# A minibinder on the surface of an HDOD domain

The binder covers a largely helical surface of an HDOD domain-containing protein from Gammaproteobacteria, where acidic and hydrophobic side chains lie side by side. The binder has 90 residues and initially meets this surface with helices 1 and 3.

Target sequence: MTADDYVEQASEIFVLSDSFIRIRELIDDESSTIDDISEVILLDPALSGTVLKLANSPFFSYPGKIDTISKAVLVLGITEVYNLVIAYFTTEAFKNIDANQDYLDEFWIKSVDCALLMKFLGTSLGIINAERLFILGLLHNLGELVVHQITTEKQRACDSQDINLLPWVKQQDVLGFTFGECSAELLKQWQLPYSIFAPIRDQDIDDLSQYTAETQLLYIAKRVMSKQQVFKDQNLDFNDLLTEEQLEPIRLDKKMLENAVDYCDLERLGLLSILNPSACMLY

Starting binder: MARRRRRRRRRRRLRKAFLRQLVEVLKRYSGGDSSADDLLRDFFDRADDDDFFFAAYDYVRNKLRPFIEHGKDITLDDLRRFLDDFRKRQ

The predicted pose of the binder on its target:
Amino acid sequence: MTADDYVEQASEIFVLSDSFIRIRELIDDESSTIDDISEVILLDPALSGTVLKLANSPFFSYPGKIDTISKAVLVLGITEVYNLVIAYFTTEAFKNIDANQDYLDEFWIKSVDCALLMKFLGTSLGIINAERLFILGLLHNLGELVVHQITTEKQRACDSQDINLLPWVKQQDVLGFTFGECSAELLKQWQLPYSIFAPIRDQDIDDLSQYTAETQLLYIAKRVMSKQQVFKDQNLDFNDLLTEEQLEPIRLDKKMLENAVDYCDLERLGLLSILNPSACMLY
Amino acid sequence: MARRRRRRRRRRRLRKAFLRQLVEVLKRYSGGDSSADDLLRDFFDRADDDDFFFAAYDYVRNKLRPFIEHGKDITLDDLRRFLDDFRKRQ
């Protein structure tokens, strides 16, 4: 089975809500206004409540309280509000997955960590549109859940804590594709833009020299997250997963990676309490 | 009555998890000074309700973020000042 085959079989299980489809259409429509998009959010109380909670959560630095959708758009911008909408509906789409709750909790911890690492590193590097970086991290590994739902045994066969057989290498051996490639196929089927699914498709390509800063950063952030979550008992150094040739061109160093991990540790629980509250119990 | 007790116990576990994570981050930025850990624990153990607890948590977290961004150690006096400033605003 190819990644396309997995996504096609999963398409009846992982369905986007009507509210998301409408918002996506409005974002793509040059004639639509910010008020049009805000109105759709306001008509969905669960979406509105979650957007407001996320807008007030720890990864935004706004010192005041954001108490309306209009204020969220004014303060954060429409692109950031749309990223919060994507985060909400993505986590909602996977709530019906047939999986053990502890497994799902650990999955979302890794996704949230990668999202936070992307945002911190992008902001530290002055990358324009750093708000999209959060979404790239959050969505980077959805293909794992797709494979888990369709062929649970094959998803489990991809697990690896062996530094000499990295999980994404083992995915290629077992499946013929990576979970990142499968994630990108799902996002493409959801009609999310190329700027979102292409970095996610390419996250495991070792020769980064031809790729955008966003793709390079996702490659790096995933490996930082993996050091902390996949290999946490092995006392690895960053140099075990990343080379100076990969870090130097985008001006990253070990200290910045350490600071990113600390930022992630500071912000993780606040974000999880909104997106996946059960995962907070793991801590 | 069971529903209220279950909700209260769930909130206490969340507060404990949040505090533990904050203390773990602080250890890396306090230069190994355990007095900073104790100061945080003493302050948050005296929080009367969840709204006060999480407002104080958010305040301290926002004050710690620049130290993380710049890789700088926080002093005991800095932390004491942050907590005192929070109390004045309540």
């Amino acid at each position: 089975m190819t990644a396309d085959d997995y996504v096609e079989q999963a398409s009846e299980i992982f369905v986007l809500s009507d509210s998301f489809i409408r918002i996506r259409e409005l974002i793509d429509d040059e004639s639509s206004t910010i008020d049009d998009i805000s109105e759709v959010i306001l008509l969905d109380p669960a979406l509105s409540g979650t957007v407001l909670k996320l807008a007030n959560s720890p990864f935004f630095s706004y010192p005041g309280k954001i108490d309306t959708i209009s204020k969220a758009v004014l303060v954060l911008g429409i692109t950031e509000v749309y990223n919060l909408v994507i985060a909400y509906f993505t986590t909602e789409a996977f709530k019906n997955i047939d999986a053990n709750q502890d497994y799902l909790d650990e999955f979302w911890i890794k996704s949230v960590d990668c999202a936070l690492l992307m945002k911190f590193l992008g902001t530290s590097l002055g990358i324009i549109n750093a708000e999209r970086l959060f979404i790239l991290g959050l969505l980077h590994n959805l293909g794992e859940l797709v494979v888990h739902q369709i062929t649970t045994e094959k998803q489990r066969a991809c697990d690896s804590q062996d530094i000499n057989l990295l999980p994404w290498v083992k995915q290629q051996d077992v499946l013929g594709f990576t979970f990142g490639e499968c994630s990108a196929e799902l996002l493409k089927q959801w009609q999310l833009p190329y700027s979102i699914f292409a970095p996610i498709r390419d996250q495991d390509i070792d020769d980064l020299s031809q790729y955008t800063a966003e793709t390079q950063l996702l490659y790096i952030a995933k490996r930082v997250m993996s050091k902390q979550q996949v290999f946490k008992d092995q006392n690895l150094d960053f140099n075990d997963l990343l080379t100076e040739e990969q870090l130097e061109p985008i001006r990253l160093d070990k200290k910045m990676l350490e600071n990113a991990v600390d930022y992630c540790d500071l912000e993780r629980l606040g974000l999880l309490s909104i997106l996946n509250p059960s995962a907070c119990m793991l801590y | 009555m069971a529903r209220r007790r279950r909700r209260r116990r769930r909130r206490r576990r969340l507060r404990k998890a949040f505090l533990r994570q904050l203390v773990e981050v602080l250890k890396r930025y306090s230069g190994g000074d355990s007095s900073a850990d104790d100061l945080l624990r003493d302050f948050f153990d005296r929080a009367d309700d969840d709204d006060f607890f999480f407002a104080a948590y958010d305040y301290v977290r926002n004050k710690l973020r620049p130290f993380i961004e710049h890789g700088k150690d926080i002093t005991l006096d800095d932390l004491r000042r942050f907590l005192d400033d929070f109390r004045k605003r309540q």

All structures and binding outcomes here are computational estimates, and none has been measured. Each candidate makes one or more swaps in the working design, the best binder so far, and is compared with it.

## Helix 3 and its partners on helix 1

Consider p.Glu69Arg. Relative to the starting binder, predicted affinity is raised. Both side chains pack against target Phe120, and binder Asn62 now reaches target Pro58. The contacts explain little, though a positive charge may suit this acidic surface. Arg69 enters the working design.

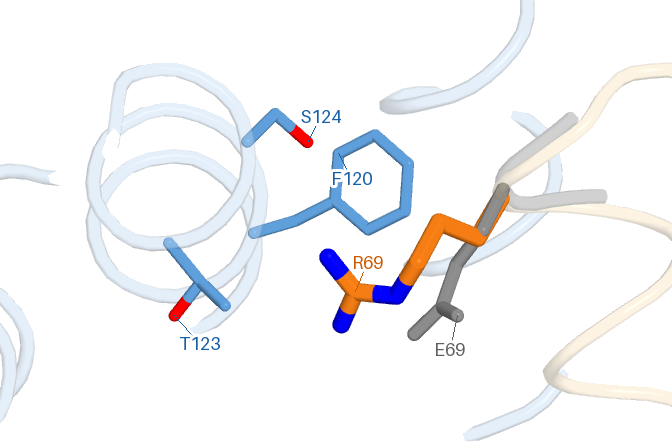
The p.Glu69Arg swap beside Phe120, Thr123 and Ser124, with the old side chain gray, the new one orange and target residues blue. In every panel, a dashed line is a polar contact in that particular model; the text counts only contacts that most of the models share.

Once p.Arg28Tyr and p.Arg61His are made, the modelled interaction is severely undermined. Arg28 forms salt bridges with target Asp262 and Asp265, and Arg61 with Glu267. The candidate has no reliable placement, plausibly because neither replacement offers a dependable positive charge.

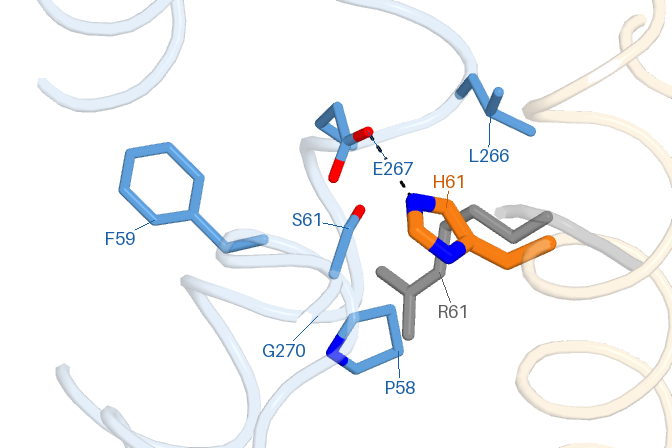
The p.Arg61His swap near target Pro58, Leu266 and Glu267.

All told, the p.Leu64Trp variant is predicted to bind far more weakly. Leu64 rests against target Leu266, whereas with tryptophan no convincing complex emerges. This swap comes alone, suggesting that the large indole does not fit where leucine does.

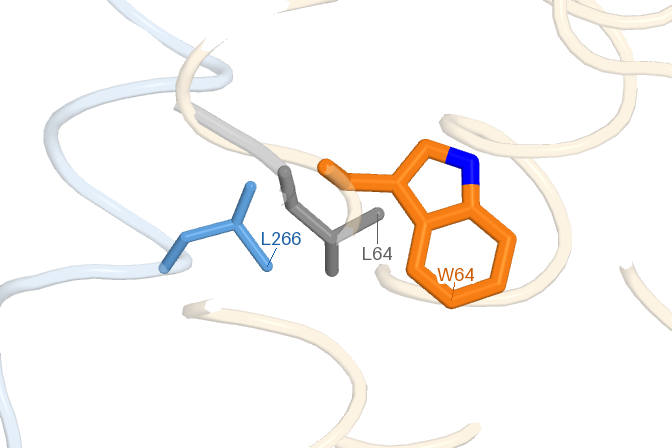
The p.Leu64Trp swap beside target Leu266.

Together, p.Gln21His, p.Arg28Lys and p.Arg65Asp may render the binder much less potent in the model. Gln21 hydrogen-bonds to the backbone of target Asp265, Arg28 pairs with Asp262 and Asp265, and Arg65 with Glu267. The new arrangement is uncertain. Aspartate could repel Glu267, but the swaps cannot be judged separately.

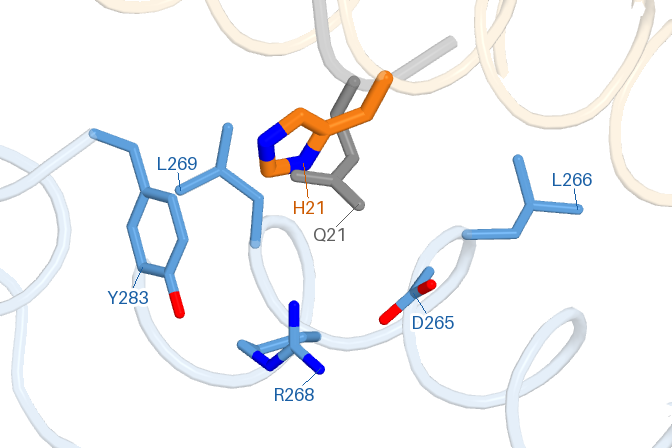
The p.Gln21His swap near target Asp265, Leu266 and Leu269.

## Helix 1 along the target's C-terminal region

The likely effect of p.Leu14Ile, p.Leu19Phe and p.Arg20Lys is that predicted binding gets much weaker. Leu14 touches target Cys280 and Met281, Arg20 hydrogen-bonds to the Tyr283 backbone, and Leu19 has no steady partner. Even these fairly conservative swaps leave the binder without a credible position, and the cause is unclear.

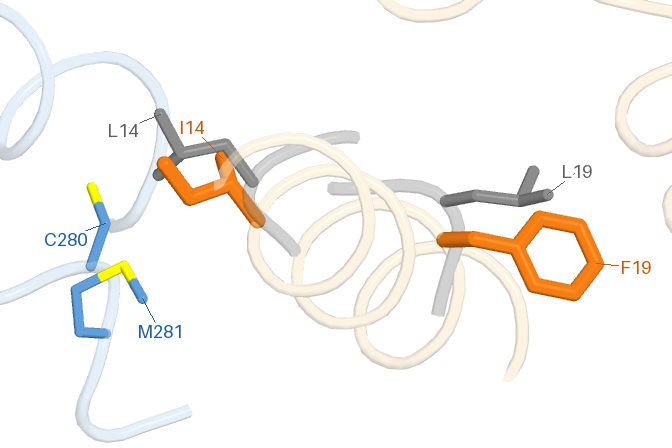
The p.Leu14Ile and p.Leu19Phe swaps, with target Cys280 and Met281.

Predicted binding after p.Leu14Val, p.Tyr29Arg and p.Arg65Gln is better than that of the working design. Arg29 turns tyrosine's hydrogen bond with target Asp262 into a salt bridge and also bonds to Asn259. Gln65 holds Glu267 by a hydrogen bond in place of a salt bridge, while the smaller Val14 only grazes Met281 and Tyr283. The new charge pair may outweigh these concessions, although no swap is isolated. All three are carried forward.

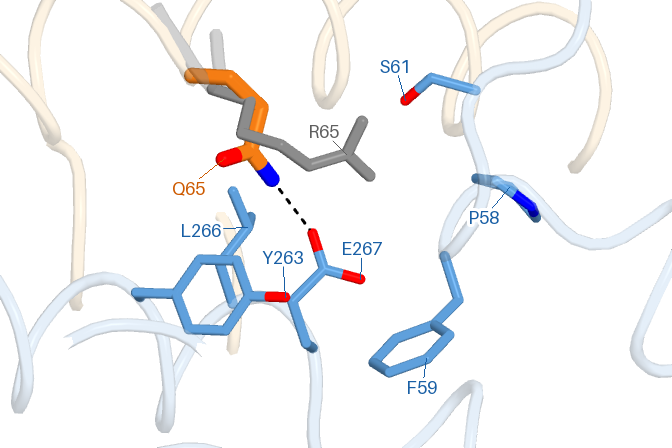
The p.Arg65Gln swap near target Pro58, Tyr263 and Glu267.

Consider p.Gln21Val, p.Arg28Tyr and p.Arg69Asn. Computed affinity is sharply lowered, with no trustworthy bound structure. Valine cannot reproduce Gln21's hydrogen bonds to the target backbone at Asp265, Leu266 and Leu269, and tyrosine cannot supply Arg28's salt bridges. Arg69 only brushes the target here, so the other losses look more important.

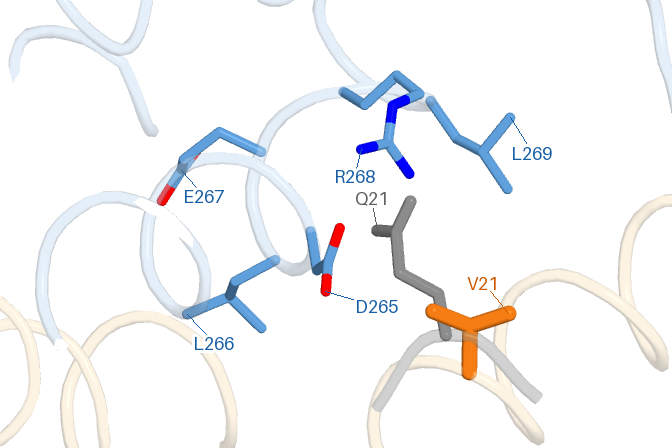
The p.Gln21Val swap near target Asp265, Leu266 and Leu269, with the variant laid onto the earlier design's pose.

## Around Leu266 and the Pro58 loop

Once p.Gln21Met and p.Tyr57Ile are made, the predicted interaction is undermined. Met21 lies against target Asp265 and Ile57 against Leu269, but neither keeps its predecessor's hydrogen bonds to the target backbone. The binder shifts, and Gln65 lets go of Glu267. The new packing apparently does not repay the lost polar contacts.

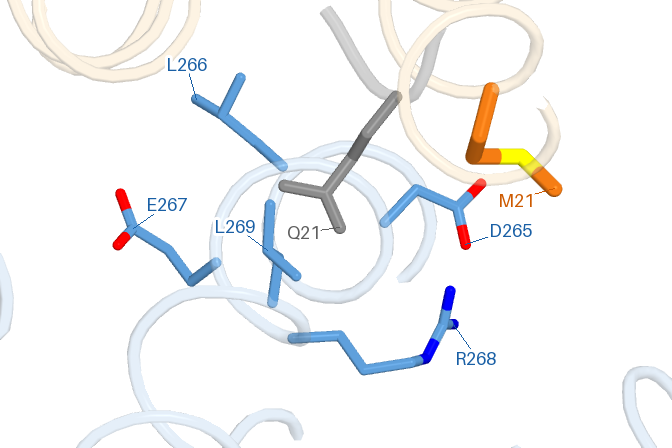
The p.Gln21Met swap near target Asp265, Leu266 and Leu269.

All told, the variant with p.Tyr57His and p.Gln65Val is expected to bind far more strongly. His57 gives up tyrosine's bond to the target Leu266 backbone and packs against Phe59 and Phe60. Val65 exchanges the Glu267 hydrogen bond for contact with Tyr263.

The binder also moves: Arg11 meets target Pro58 and Val14 meets Phe59, while Phe18 and Gln21 draw back from Leu269. Covering the aromatic loop plausibly explains the gain, so a lost hydrogen bond can be affordable when good packing replaces it. Both swaps join the working design, sharing the credit.

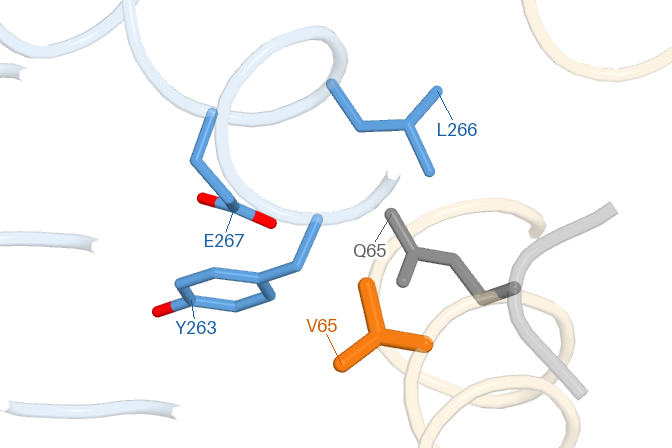
The p.Gln65Val swap beside target Tyr263, Leu266 and Glu267.

The pair p.His57Glu and p.Arg61Asp may render the modelled binder less potent. Glu57 loses the target's Phe59 and Phe60. Arg61, which now bonds to the backbone of Val75 and Leu76, gives way to a short acid that touches Pro58 and sits near the like-charged Glu267. Lost aromatic packing and repulsion could both contribute.

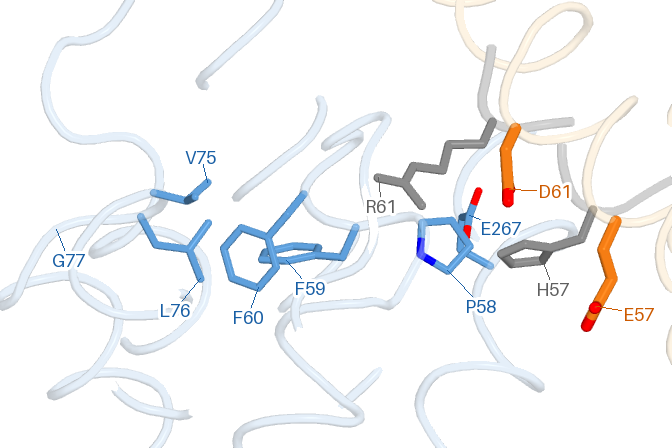
The p.Arg61Asp and p.His57Glu swaps near target Phe59, Phe60, Leu76 and Glu267.

## The two ends of the helix 1 contact

The predicted effect of p.Val14Leu and p.Arg29Leu is that binding gets far weaker. Val14 nestles against target Phe59 and Cys280, and Arg29 engages Asn259 and Asp262. The candidate finds no dependable placement. Earlier designs accommodate Leu14, which casts suspicion on the loss of Arg29, though the shifted binder may also leave less room at 14.

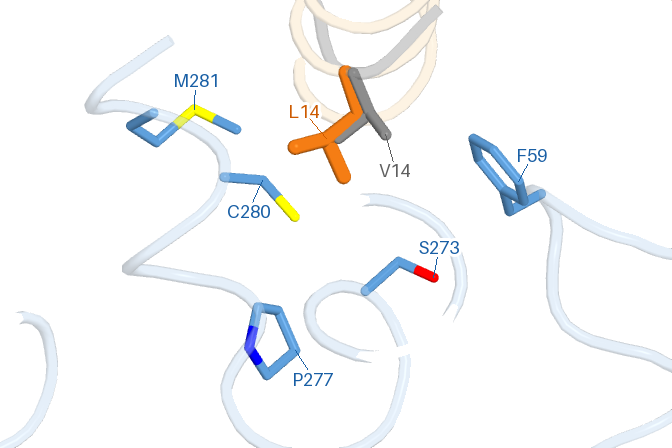
The p.Val14Leu swap near target Phe59, Cys280 and Met281, with the variant laid onto the earlier design's pose.

Computed binding after p.Ala17Tyr and p.Gln21His is much worse than that of the working design. Tyr17 keeps alanine's contact with target Tyr283, bonds to its backbone and reaches Leu269. His21, like Gln21 at this stage, only skims the surface. However, Val14 loses Cys280, and Arg20 and Arg61 lose bonds to the target backbone. The added bulk may disturb the surrounding fit.

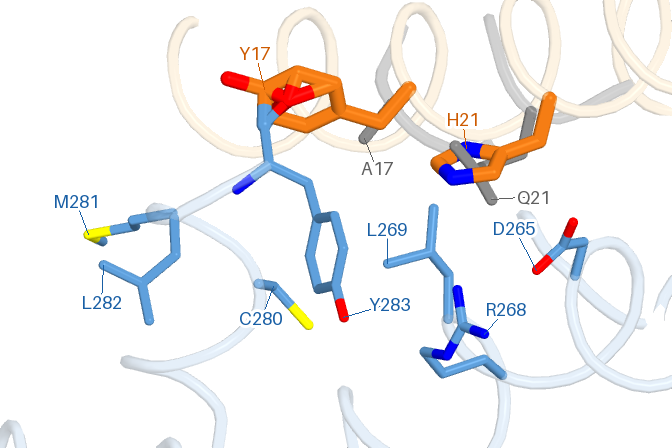
The p.Ala17Tyr and p.Gln21His swaps near target Asp265, Leu269 and Tyr283.

## Facing Tyr263 and Phe120

Consider p.Arg15Met and p.Val65Lys. Predicted affinity is greatly lowered. Arg15 only grazes target Pro58, and Met15 has no steady contact. Lys65 leaves valine's place on Tyr263 to bond with the Pro58 backbone. The binder shifts, restoring Arg61's salt bridge to Glu267 but pulling Arg11 off Pro58 and Val14 off Phe59, apparently a poor exchange.

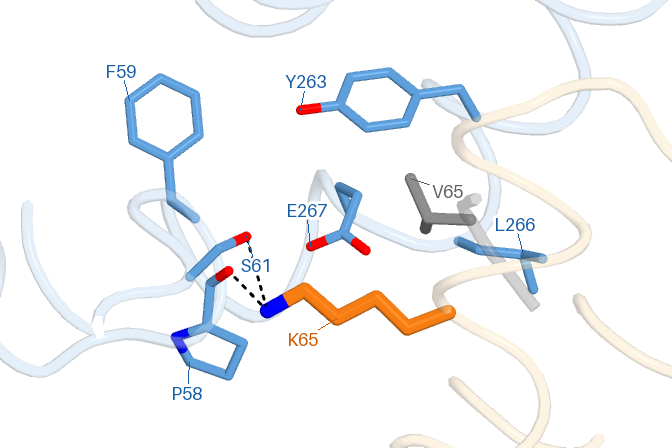
The p.Val65Lys swap near target Pro58, Tyr263 and Glu267.

Once p.Arg10Glu, p.Gln21Phe and p.Ile68Val are made, the computed interaction is badly undermined. Glu10 gains contact with target Met281, and Phe21 settles against Asp265, Leu269 and Tyr283. Val68 loses the backbone hydrogen bond that Ile68 makes to Asn259. Elsewhere, binder Leu22 leaves target Leu266 and binder Asp51 releases target Tyr62. New contacts at the swapped positions seem to come at the expense of existing ones.

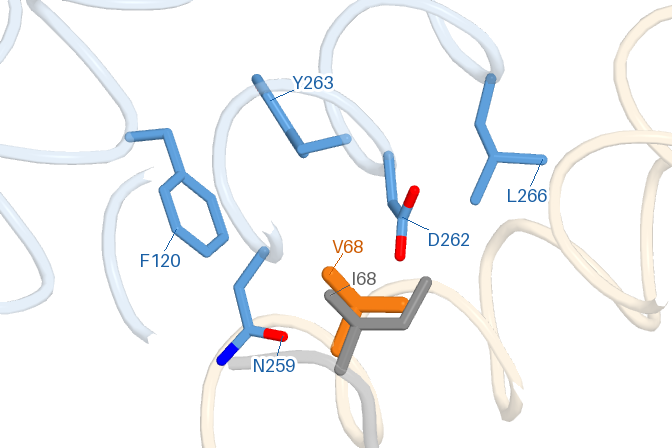
The p.Ile68Val swap among target Phe120, Asn259, Asp262 and Tyr263.

All told, the variant with p.Gln21Phe, p.Asp37Val and p.Arg69Tyr is predicted to bind far more weakly. Phe21 packs against target Asp262, Asp265 and Leu266, while position 37 stays out of steady contact. Tyr69 retains Phe120 and Thr123 and adds a hydrogen bond to Tyr263. Yet the binder moves, taking Val14 and Phe18 off target Phe59, which may outweigh the local gains.

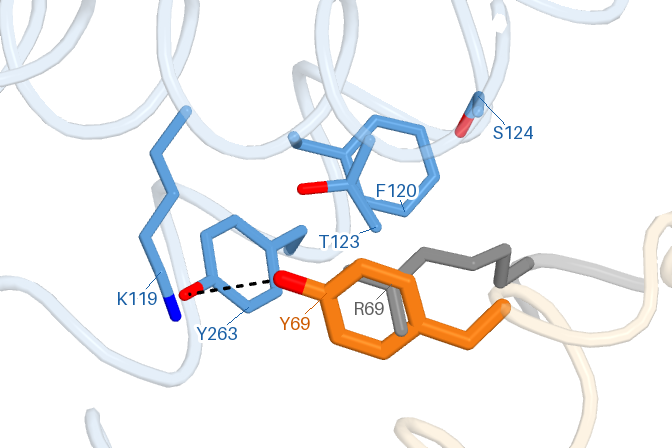
The p.Arg69Tyr swap near target Phe120, Thr123 and Tyr263.

On its own, p.Ile68Val may render the binder less potent, according to the prediction. Valine still touches target Phe120 and Asn259 and adds Asp262 and Tyr263, but the backbone bond to Asn259 goes. Arg11 and Val14 slip off the Pro58 loop, suggesting that isoleucine's extra carbon helps set the whole binder's position. The drop is smaller than when p.Arg10Glu and p.Gln21Phe accompany this swap, so that pair probably adds its own cost.

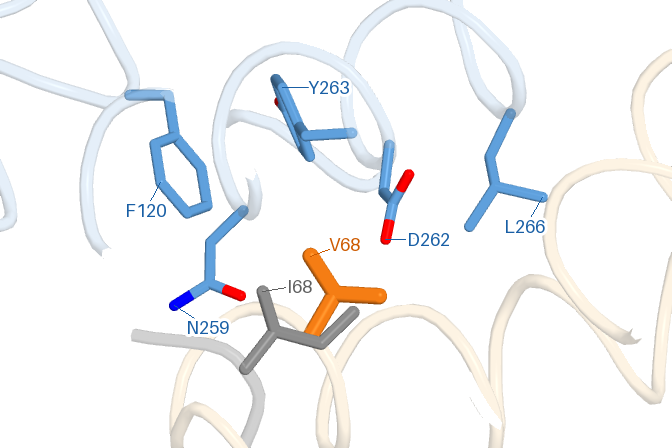
The lone p.Ile68Val swap among target Phe120, Asn259, Asp262 and Tyr263.

## The interface as a whole

The best design carries p.Leu14Val, p.Tyr29Arg, p.Tyr57His, p.Arg65Val and p.Glu69Arg, and is predicted to bind far better than the starting binder.

Final binder: MARRRRRRRRRRRVRKAFLRQLVEVLKRRSGGDSSADDLLRDFFDRADDDDFFFAAHDYVRNKLVPFIRHGKDITLDDLRRFLDDFRKRQ

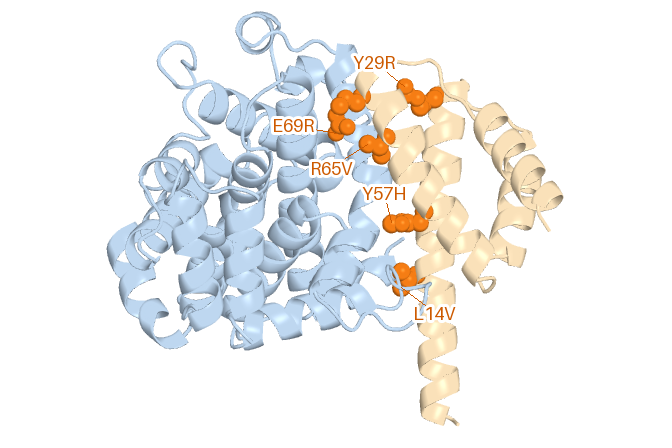
The final complex, with the target pale blue, the binder pale orange and side chains that differ from the start as orange spheres.

The predictions favor covering the target's aromatic loop, with binder Val14, Phe18 and Phe53 on Phe59, and His57 on both Phe59 and Phe60. They also favor moderate aliphatic side chains: Leu22, Val25 and Val60 against target Leu266, Val65 against Tyr263, and Ile68 against Phe120 and Asn259.

Arginine suits the polar contacts. Binder Arg28 and Arg29 meet the target's acidic patch at Asp262 and Asp265, while Arg20 and Arg61 bond to its backbone. Arg69, lying on Phe120 and Thr123, is preferred to glutamate.

The clearest things to avoid are tryptophan at binder position 64 and valine at 68, each tested alone. Combined swaps also caution against acids near target Glu267, rings at binder positions 17 and 21, and replacing Arg28 or Arg29. More broadly, the predictions disfavor local gains that pull the binder off the target's Phe59 loop.